# Fitting a helical minibinder to a DUF3347 protein

A cysteine in a loop, with two methionines and a proline nearby, marks the binding site on our target, a DUF3347 domain-containing protein from Flavobacteriaceae. Charged residues border this largely nonpolar patch.

Target sequence: MRTSIYTAILLLAFLNYSCGDEKKGSDSTEPEVKTVEQKFEHKAEKIEASFKDEDLSMIFSQYIDLKTALINSDAAAASQSAAVLTKAFANKGVDEASLSTVKKIEATKDIEAQRSAFVGVTNTVEELLKDGLESGKLFKQYCPMAFKNTGAYWLSETKEIANPYFGEKMYRCGRIDSIIQ

Starting binder, 67 residues: QVSEEELEFIEEQMEVFMKDLIKNAPDPEESVEEAKENFEDNPEYEELLRKLRRKFRRRLRRHRRRQ

Modelled complex:
Amino acid sequence: MRTSIYTAILLLAFLNYSCGDEKKGSDSTEPEVKTVEQKFEHKAEKIEASFKDEDLSMIFSQYIDLKTALINSDAAAASQSAAVLTKAFANKGVDEASLSTVKKIEATKDIEAQRSAFVGVTNTVEELLKDGLESGKLFKQYCPMAFKNTGAYWLSETKEIANPYFGEKMYRCGRIDSIIQ
Amino acid sequence: QVSEEELEFIEEQMEVFMKDLIKNAPDPEESVEEAKENFEDNPEYEELLRKLRRKFRRRLRRHRRRQ
Repeated sequence: MRTSIYTAILLLAFLNYSCGDEKKGSDSTEPEVKTVEQKFEHKAEKIEASFKDEDLSMIFSQYIDLKTALINSDAAAASQSAAVLTKAFANKGVDEASLSTVKKIEATKDIEAQRSAFVGVTNTVEELLKDGLESGKLFKQYCPMAFKNTGAYWLSETKEIANPYFGEKMYRCGRIDSIIQ
Repeated sequence: QVSEEELEFIEEQMEVFMKDLIKNAPDPEESVEEAKENFEDNPEYEELLRKLRRKFRRRLRRHRRRQ
């Protein structure tokens, strides 16, 4: 079940007013059985870097959509983003191993299998980005705990850490390993 | 409600993370504070976070003495 929506304190206060505070008429009791829960949802930031060609710009944009789905633990969204990225990889002419890896993400709804294959997709995109930026920066980030403390990387449009291997569970756990520019 | 199993998992993961940060991050204190944000609003993590802070400070001081 997704926990990507998060509407906490503010909505709680408003939803319970009829409520929460008053001694008069708010029900029963009821105060509030039904609180509005704030669900966790990460949203990608604008990509400020410029790319030397539009194919690479498209690939990185779709990579970020895939990463965002994994951060949100949304396997259906990850599969959909991987389908688009598969086409972008094929158009760019990446090798068959790279294409096979992104197809694994497309083909499953198992979030952990998708996260495992995402390691290889990250490697392919990083390789494509060598000398691929016209201006700006991207960030190679790292979580040492991923995959039973083997560690894993991802690429980010911002310095802020949003962990795609753990999602909400360890959302801010990671560090910038290096800058791509 | 946070289970004991979840608390133990988080403690173990944060210790791996802190070791990596001390060795490799340009600002280990900032990185640890950022990571803790995920847990700070839930009082069920309060004692775990105090324990981790003490362990982090001890490891960081020991690391700096070796430099």

All structures and binding effects described here are predicted by computation, and none has been measured.

The binder's first helix lays Gln13, Met14, Val16 and Phe17 across the patch, which includes target Pro144, Met145, Met170 and Cys173. Farther along, binder Asp20, Leu21 and Asn24 meet target Arg175, while the second helix contributes Glu34, Ala35 and Asn38. Each new design is made from, and compared with, the best so far, called the working design.

## Design 1: Phe17Ser

What happens when serine replaces this aromatic residue in the first helix?

Prediction: The mutation is computed to be strongly unfavorable. Phe17 rests against target Pro144, Met145, Cys173 and Gly174, and with serine the binder has no reliable placement. A small polar side chain probably leaves this surface uncovered.

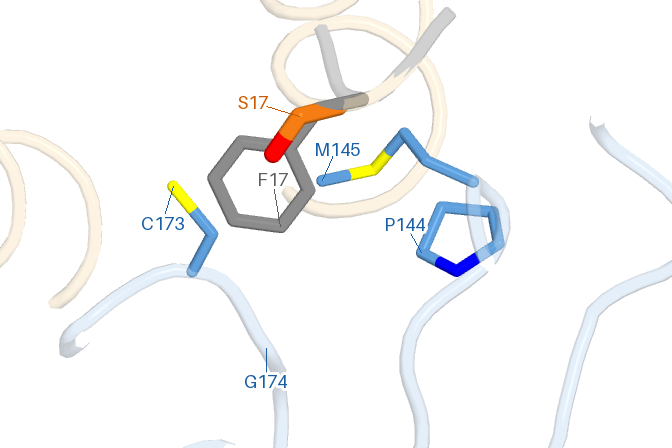
Phe17Ser is overlaid on the earlier pose, with the old side chain gray, the new one orange, and target Pro144, Met145, Cys173 and Gly174 blue. Throughout, dashed lines are the polar contacts of just the one model drawn; some don't hold up in repeat predictions, and the text doesn't count them.

## Design 2: Asp20Gln and Ala35Gln

How does the binder respond to a new glutamine in each of its first two helices?

Prediction: Together they are computed to be highly unfavorable, leaving the bound arrangement uncertain. Asp20 touches target Pro144 and forms a salt bridge with Arg175, which neutral glutamine cannot reproduce. Ala35 lies against target Cys173, where a longer side chain may not fit. Either mutation could be responsible.

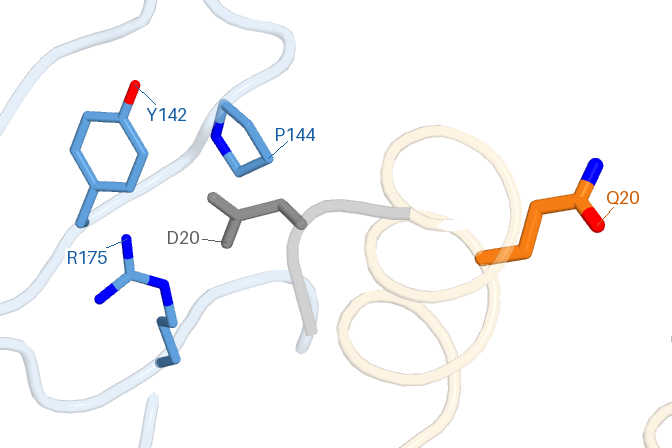
Asp20Gln is placed on the earlier pose beside target Tyr142, Pro144 and Arg175.

## Design 3: Leu21Ala

What does trimming this first-helix leucine do?

Prediction: It is computed to be unfavorable by a wide margin. Leu21 leans on target Arg175, and the alanine variant finds no convincing pose. Arginine has a hydrocarbon stem beneath its charged tip, which leucine may cover better than alanine can.

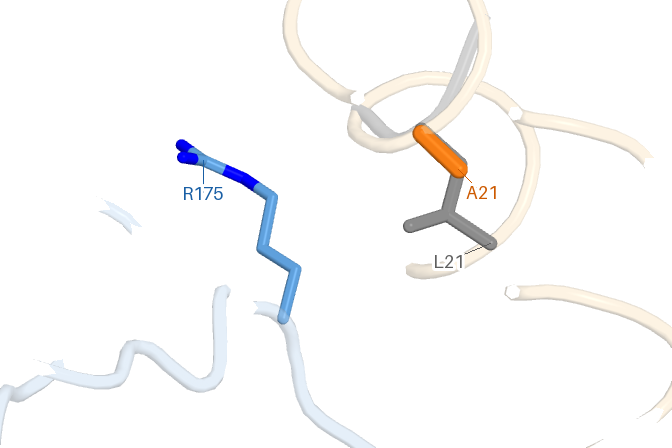
Leu21Ala is superimposed on the earlier pose near target Arg175.

## Design 4: Asp20Asn and Ala35Arg

Suppose position 20 keeps its size but loses its charge, while position 35 becomes long and positive. What follows?

Prediction: This combination is computed to be very unfavorable, and no dependable complex emerges. Asparagine gives up the charge pairing with target Arg175, while arginine puts bulk where alanine meets target Cys173. The two effects cannot be separated.

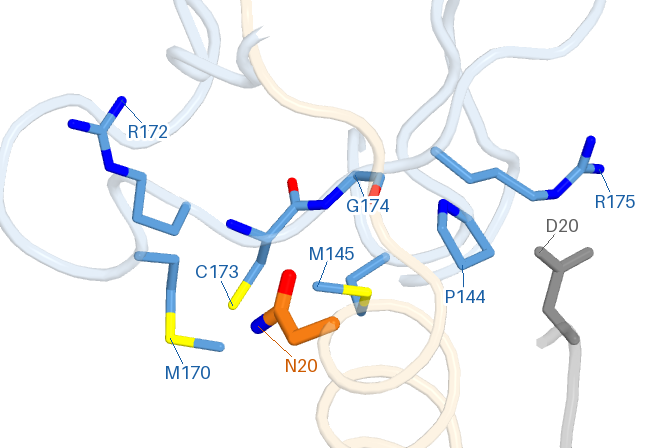
Asp20Asn appears on the earlier pose, with target residues including Pro144 and Arg175.

## Design 5: Phe17Tyr

What comes of adding a hydroxyl to the ring at position 17?

Prediction: The addition is computed to be favorable. Tyrosine keeps the ring's contacts with target Pro144, Met145, Cys173 and Gly174, and adds a hydrogen bond to the Gly174 backbone. Glycine's lack of a side chain tends to leave its backbone accessible, and this bond plausibly explains the gain, even as binder Ala35 loses its close contact with target Cys173. This becomes the working design.

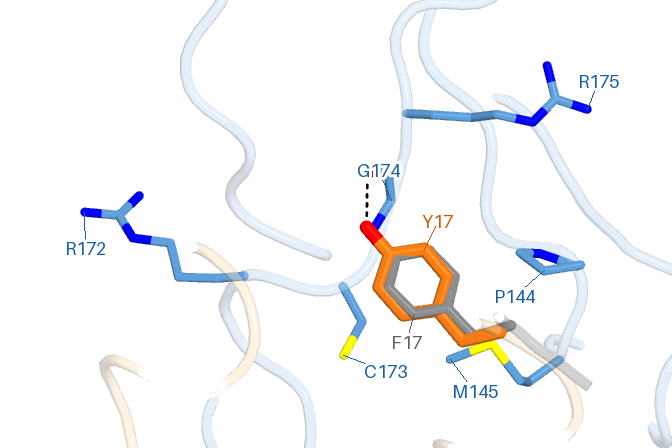
Phe17Tyr is shown among target Pro144, Met145 and Arg172 through Arg175.

## Design 6: Gln13Gly

How does the first helix fare without a side chain at position 13?

Prediction: Glycine is computed to be unfavorable. In the working design, Gln13 nestles against target Met145, Phe166 and Met170, whereas glycine only grazes Met145 and Asn149. The binder shifts, bringing its Asp20 against target Tyr142 but parting its Met14, Val16 and Tyr17 from target Met170, Met145 and Gly174, respectively. Lost packing and a more flexible helix may both contribute.

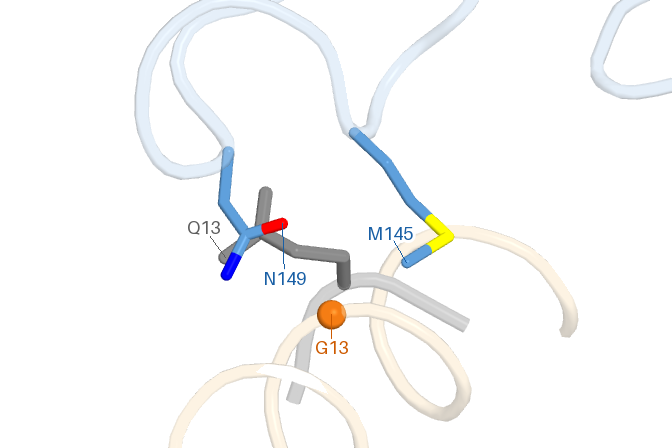
Gln13Gly is shown near target Met145 and Asn149, with the old binder overlaid on the new pose.

## Design 7: Gln13Phe and Arg50Lys

What about a ring at position 13, paired with a conservative swap in the third helix?

Prediction: The pair is computed to be strongly unfavorable, with no trustworthy pose. Phenylalanine may be too bulky for glutamine's place against target Met145, Phe166 and Met170. Binder Arg50 has no lasting contact with the target, but its mutation could share the blame.

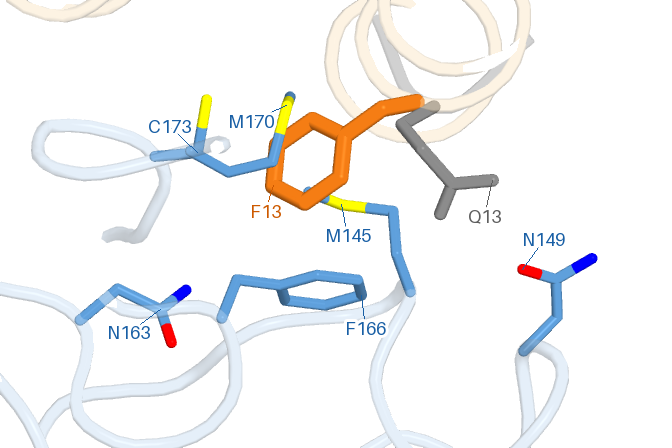
Gln13Phe is laid over the earlier pose, with target residues including Met145, Phe166 and Met170.

## Design 8: Lys36Leu

Does it matter if this second-helix lysine becomes nonpolar?

Prediction: Leucine here is computed to be highly unfavorable. Neither side chain steadily engages the target, yet the binder moves and its Asn38 loses a hydrogen bond to the backbone of target Glu168. The effect appears indirect, perhaps arising from how the helices sit together.

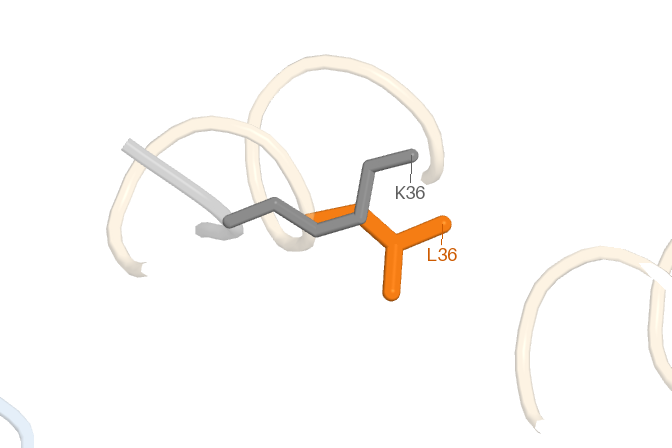
Lys36Leu is shown with the old binder on the new pose and no target residue near enough to draw.

## Design 9: Gln1Thr and Ala35Leu

What results from threonine at the binder's N-terminus and a larger nonpolar residue at position 35?

Prediction: The outcome is computed to be very unfavorable, and the binder cannot be placed reliably. Ala35 now only brushes target Arg172 and Cys173, but leucine might still crowd that loop. Gln1 makes no steady target contact, though this pairing cannot rule out a role for it.

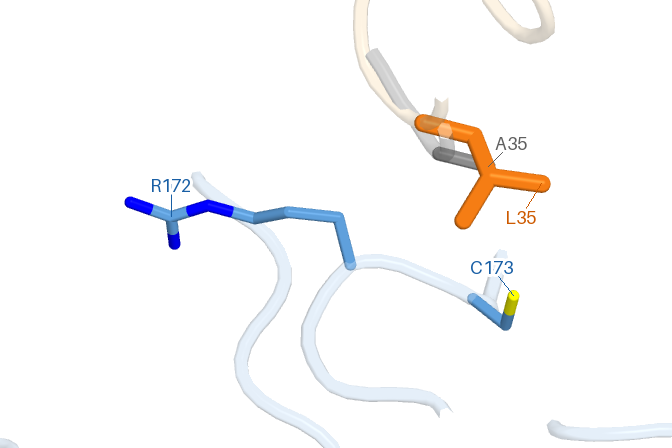
Ala35Leu is set on the earlier pose beside target Arg172 and Cys173.

## Design 10: Asn38Val

How does valine compare with asparagine at this second-helix position?

Prediction: By a large margin, valine is computed to be unfavorable. Its side chain cannot make asparagine's hydrogen bond to the backbone of target Glu168. The binder adopts a different pose, with Val38 against target Cys173 and Gly174, suggesting that the bond helps set its orientation.

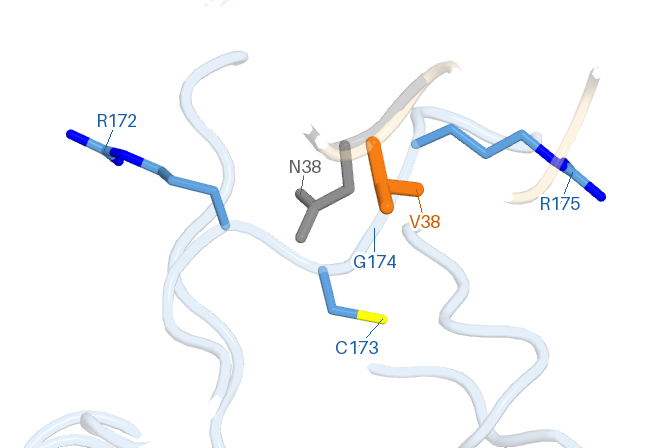
Asn38Val is shown by target Arg172 through Arg175, with the old binder superimposed on the new pose.

## Design 11: Glu37Asp

What is the effect of shortening an acidic side chain in the second helix?

Prediction: The shortening is computed to be unfavorable. Neither residue consistently touches the target, so the contacts offer no explanation. Aspartate's weaker preference for helices is one possibility.

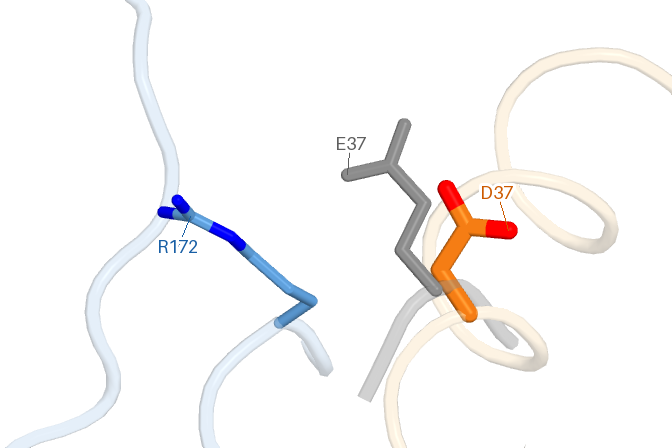
Glu37Asp is shown with target Arg172.

## Design 12: Tyr17Asn

Can another hydrogen-bonding residue stand in for tyrosine?

Prediction: Asparagine is computed to be strongly unfavorable, yielding no credible pose. Tyr17 covers target Pro144, Met145 and Cys173 while bonding to the Gly174 backbone, and asparagine is probably too small to do both. As with serine, polarity seems a poor substitute for the ring.

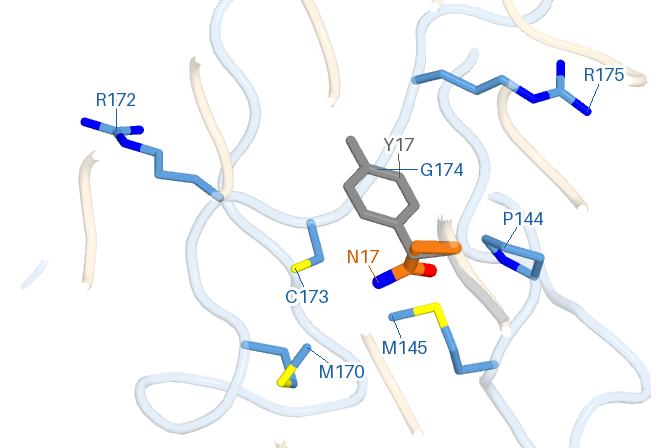
Tyr17Asn is overlaid on the earlier pose, with target residues including Pro144, Met145, Cys173 and Gly174.

## Design 13: Ala35Gly

What if position 35 gets smaller?

Prediction: Removing the methyl group is computed to be highly unfavorable. Alanine makes only glancing contact with target Arg172 and Cys173, yet with glycine the binder's placement becomes uncertain. Alanine may suit this spot because it supports the helix while taking little room.

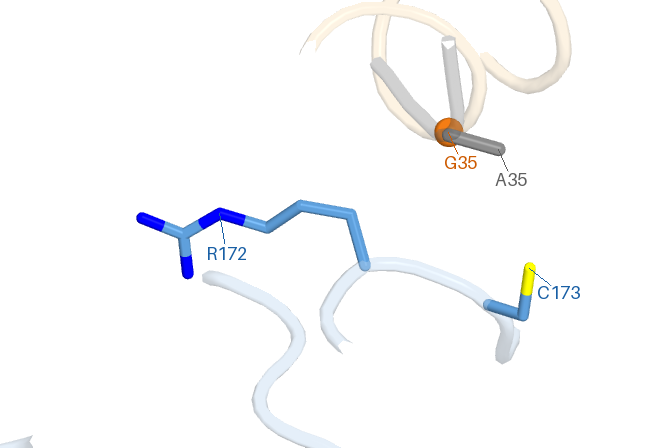
Ala35Gly appears on the earlier pose next to target Arg172 and Cys173.

## Design 14: Phe9Tyr and Asn38Arg

How do an extra hydroxyl in the first helix and an arginine in the second work together?

Prediction: They are computed to be very unfavorable, with no well-defined complex. In the working design, Phe9 meets target Phe166 and Asn38 bonds to the backbone of target Glu168. Arginine may be too long to preserve that bond, but neither mutation is tested alone.

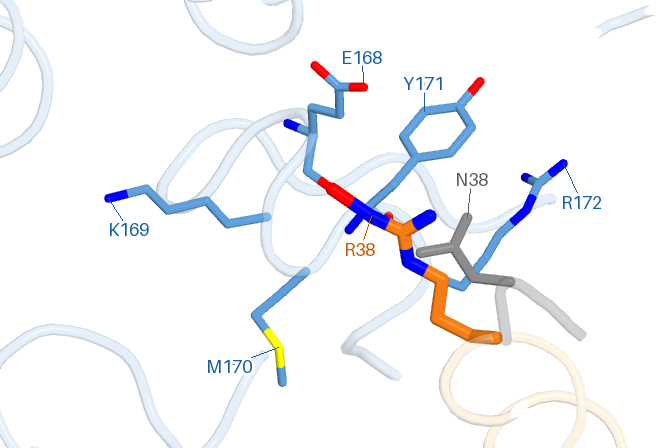
Asn38Arg is shown beside target Glu168 through Arg172.

## Design 15: Gln1Leu

What does leucine do as the binder's first residue?

Prediction: This mutation is computed to be strongly unfavorable, and no reliable pose remains. Gln1 sits in a terminal loop with no persistent hold on the target, so the contacts leave the result unexplained. It also cautions against blaming design 9 on Ala35Leu alone.

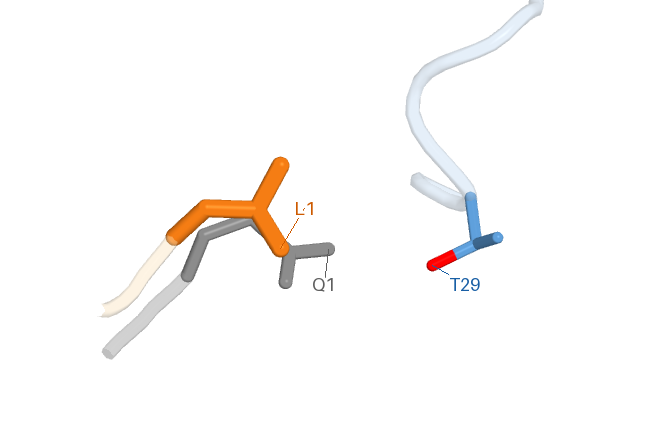
Gln1Leu is placed on the earlier pose near target Thr29.

## Design 16: Phe9Leu and Glu37Asp

What happens when Glu37Asp returns alongside leucine at position 9?

Prediction: The pair is computed to be roughly neutral, and the working design stays as it is. Leu9 gives up phenylalanine's contact with target Phe166, and position 37 remains unengaged. The binder shifts, gaining packing of its Asp20 against target Arg175 and its Asn38 against target Met170. Since Glu37Asp alone is unfavorable, leucine may compensate through this shift.

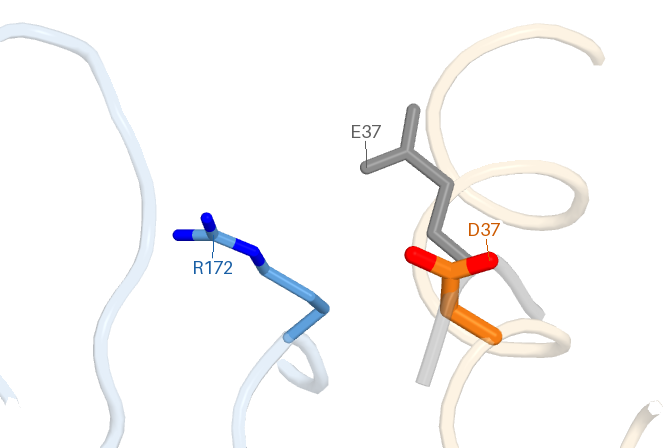
Glu37Asp from this pair is shown with target Arg172.

## Design 17: Gln13Val and Glu34Arg

What follows from valine in the first helix and a charge reversal in the second?

Prediction: The combination is computed to be favorable. Val13 keeps glutamine's contacts with target Met145 and Met170, though not Phe166, and its compact nonpolar shape plausibly suits the methionines. Where Glu34 only skims target Arg172, Arg34 lies against it despite their like charges and forms a salt bridge with target Glu160.

Elsewhere, binder Glu12 gains a hydrogen bond to target Asn149, and binder Phe39 settles against target Met170. Neither mutation can be credited alone, and both pass into the working design.

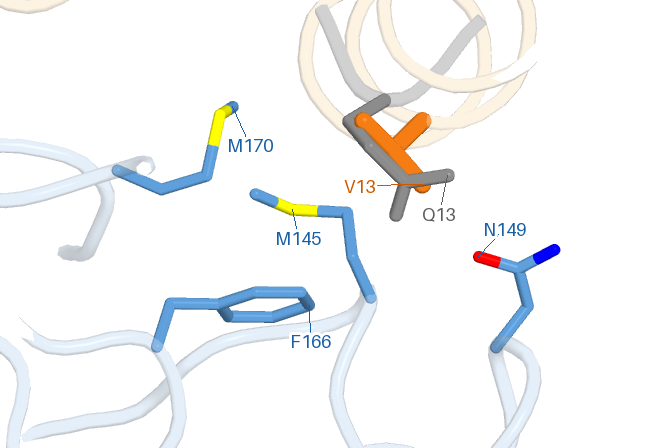
Gln13Val is shown among target Met145, Asn149, Phe166 and Met170.

## Design 18: Val13Glu and Arg34Glu

How does glutamate fare at both of those positions?

Prediction: The double mutation is computed to be highly unfavorable, leaving no convincing pose. It puts a charge where valine meets target Met145 and Met170, and removes the positive partner of target Glu160. Design 5 also has Glu34 and differs only in having Gln13, which points to the charge at position 13 as a likely problem.

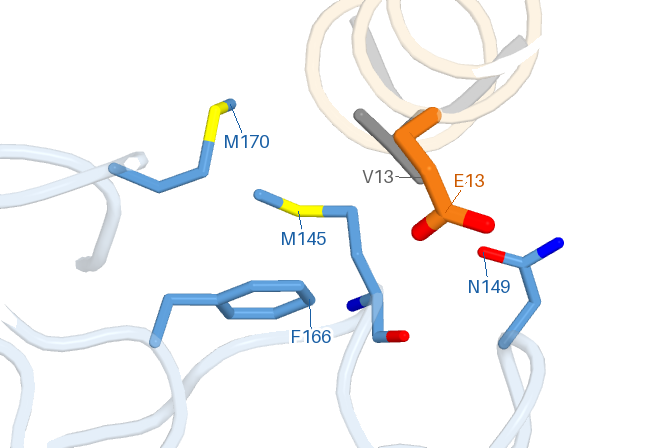
Val13Glu is superimposed on the earlier pose among target Met145, Asn149, Phe166 and Met170.

## What this target wants from a binder

The best overall is design 17, which carries Gln13Val, Phe17Tyr and Glu34Arg. It is computed to be far more favorable than the start, with a confidently predicted interface.

Final binder: QVSEEELEFIEEVMEVYMKDLIKNAPDPEESVERAKENFEDNPEYEELLRKLRRKFRRRLRRHRRRQ

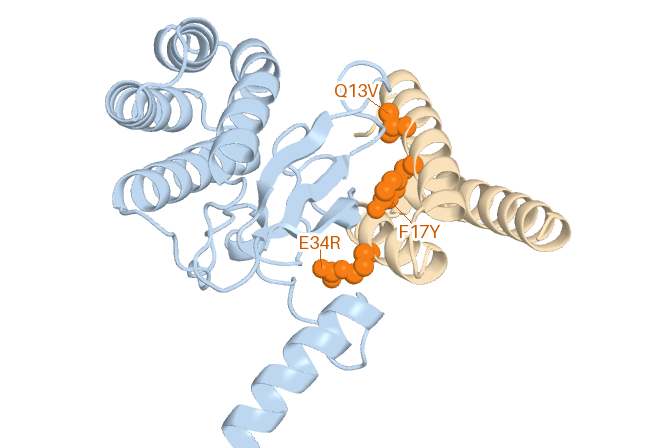
The final complex shows the target in pale blue and the binder in pale orange, with side chains that differ from the start as orange spheres.

At the center, the predictions favor an aromatic ring at binder position 17, preferably tyrosine, which covers target Pro144, Met145 and Cys173 and bonds to the Gly174 backbone. Position 13 appears to need a moderately sized, uncharged side chain against target Met145 and Met170. Binder Met14, Val16 and Phe39 complete the nonpolar face, while Phe9 seems more replaceable.

Around the edge, the predictions favor keeping Asp20 paired with target Arg175, Leu21 beside it, a helix-supporting Ala35, and Asn38 bonded to the backbone of target Glu168 and Lys169. Arg34, reaching target Glu160, is favored together with Val13. The evidence for positions 20 and 34 comes only from paired mutations.

The predictions argue against small polar residues at binder position 17, glycine at 13 or 35, valine at 38 and a negative charge at 13, and more tentatively against bulk at 13 or 35. Mutations at positions 1, 36 and 37 are also computed to be unfavorable, so a residue without a steady target contact is not necessarily free to change.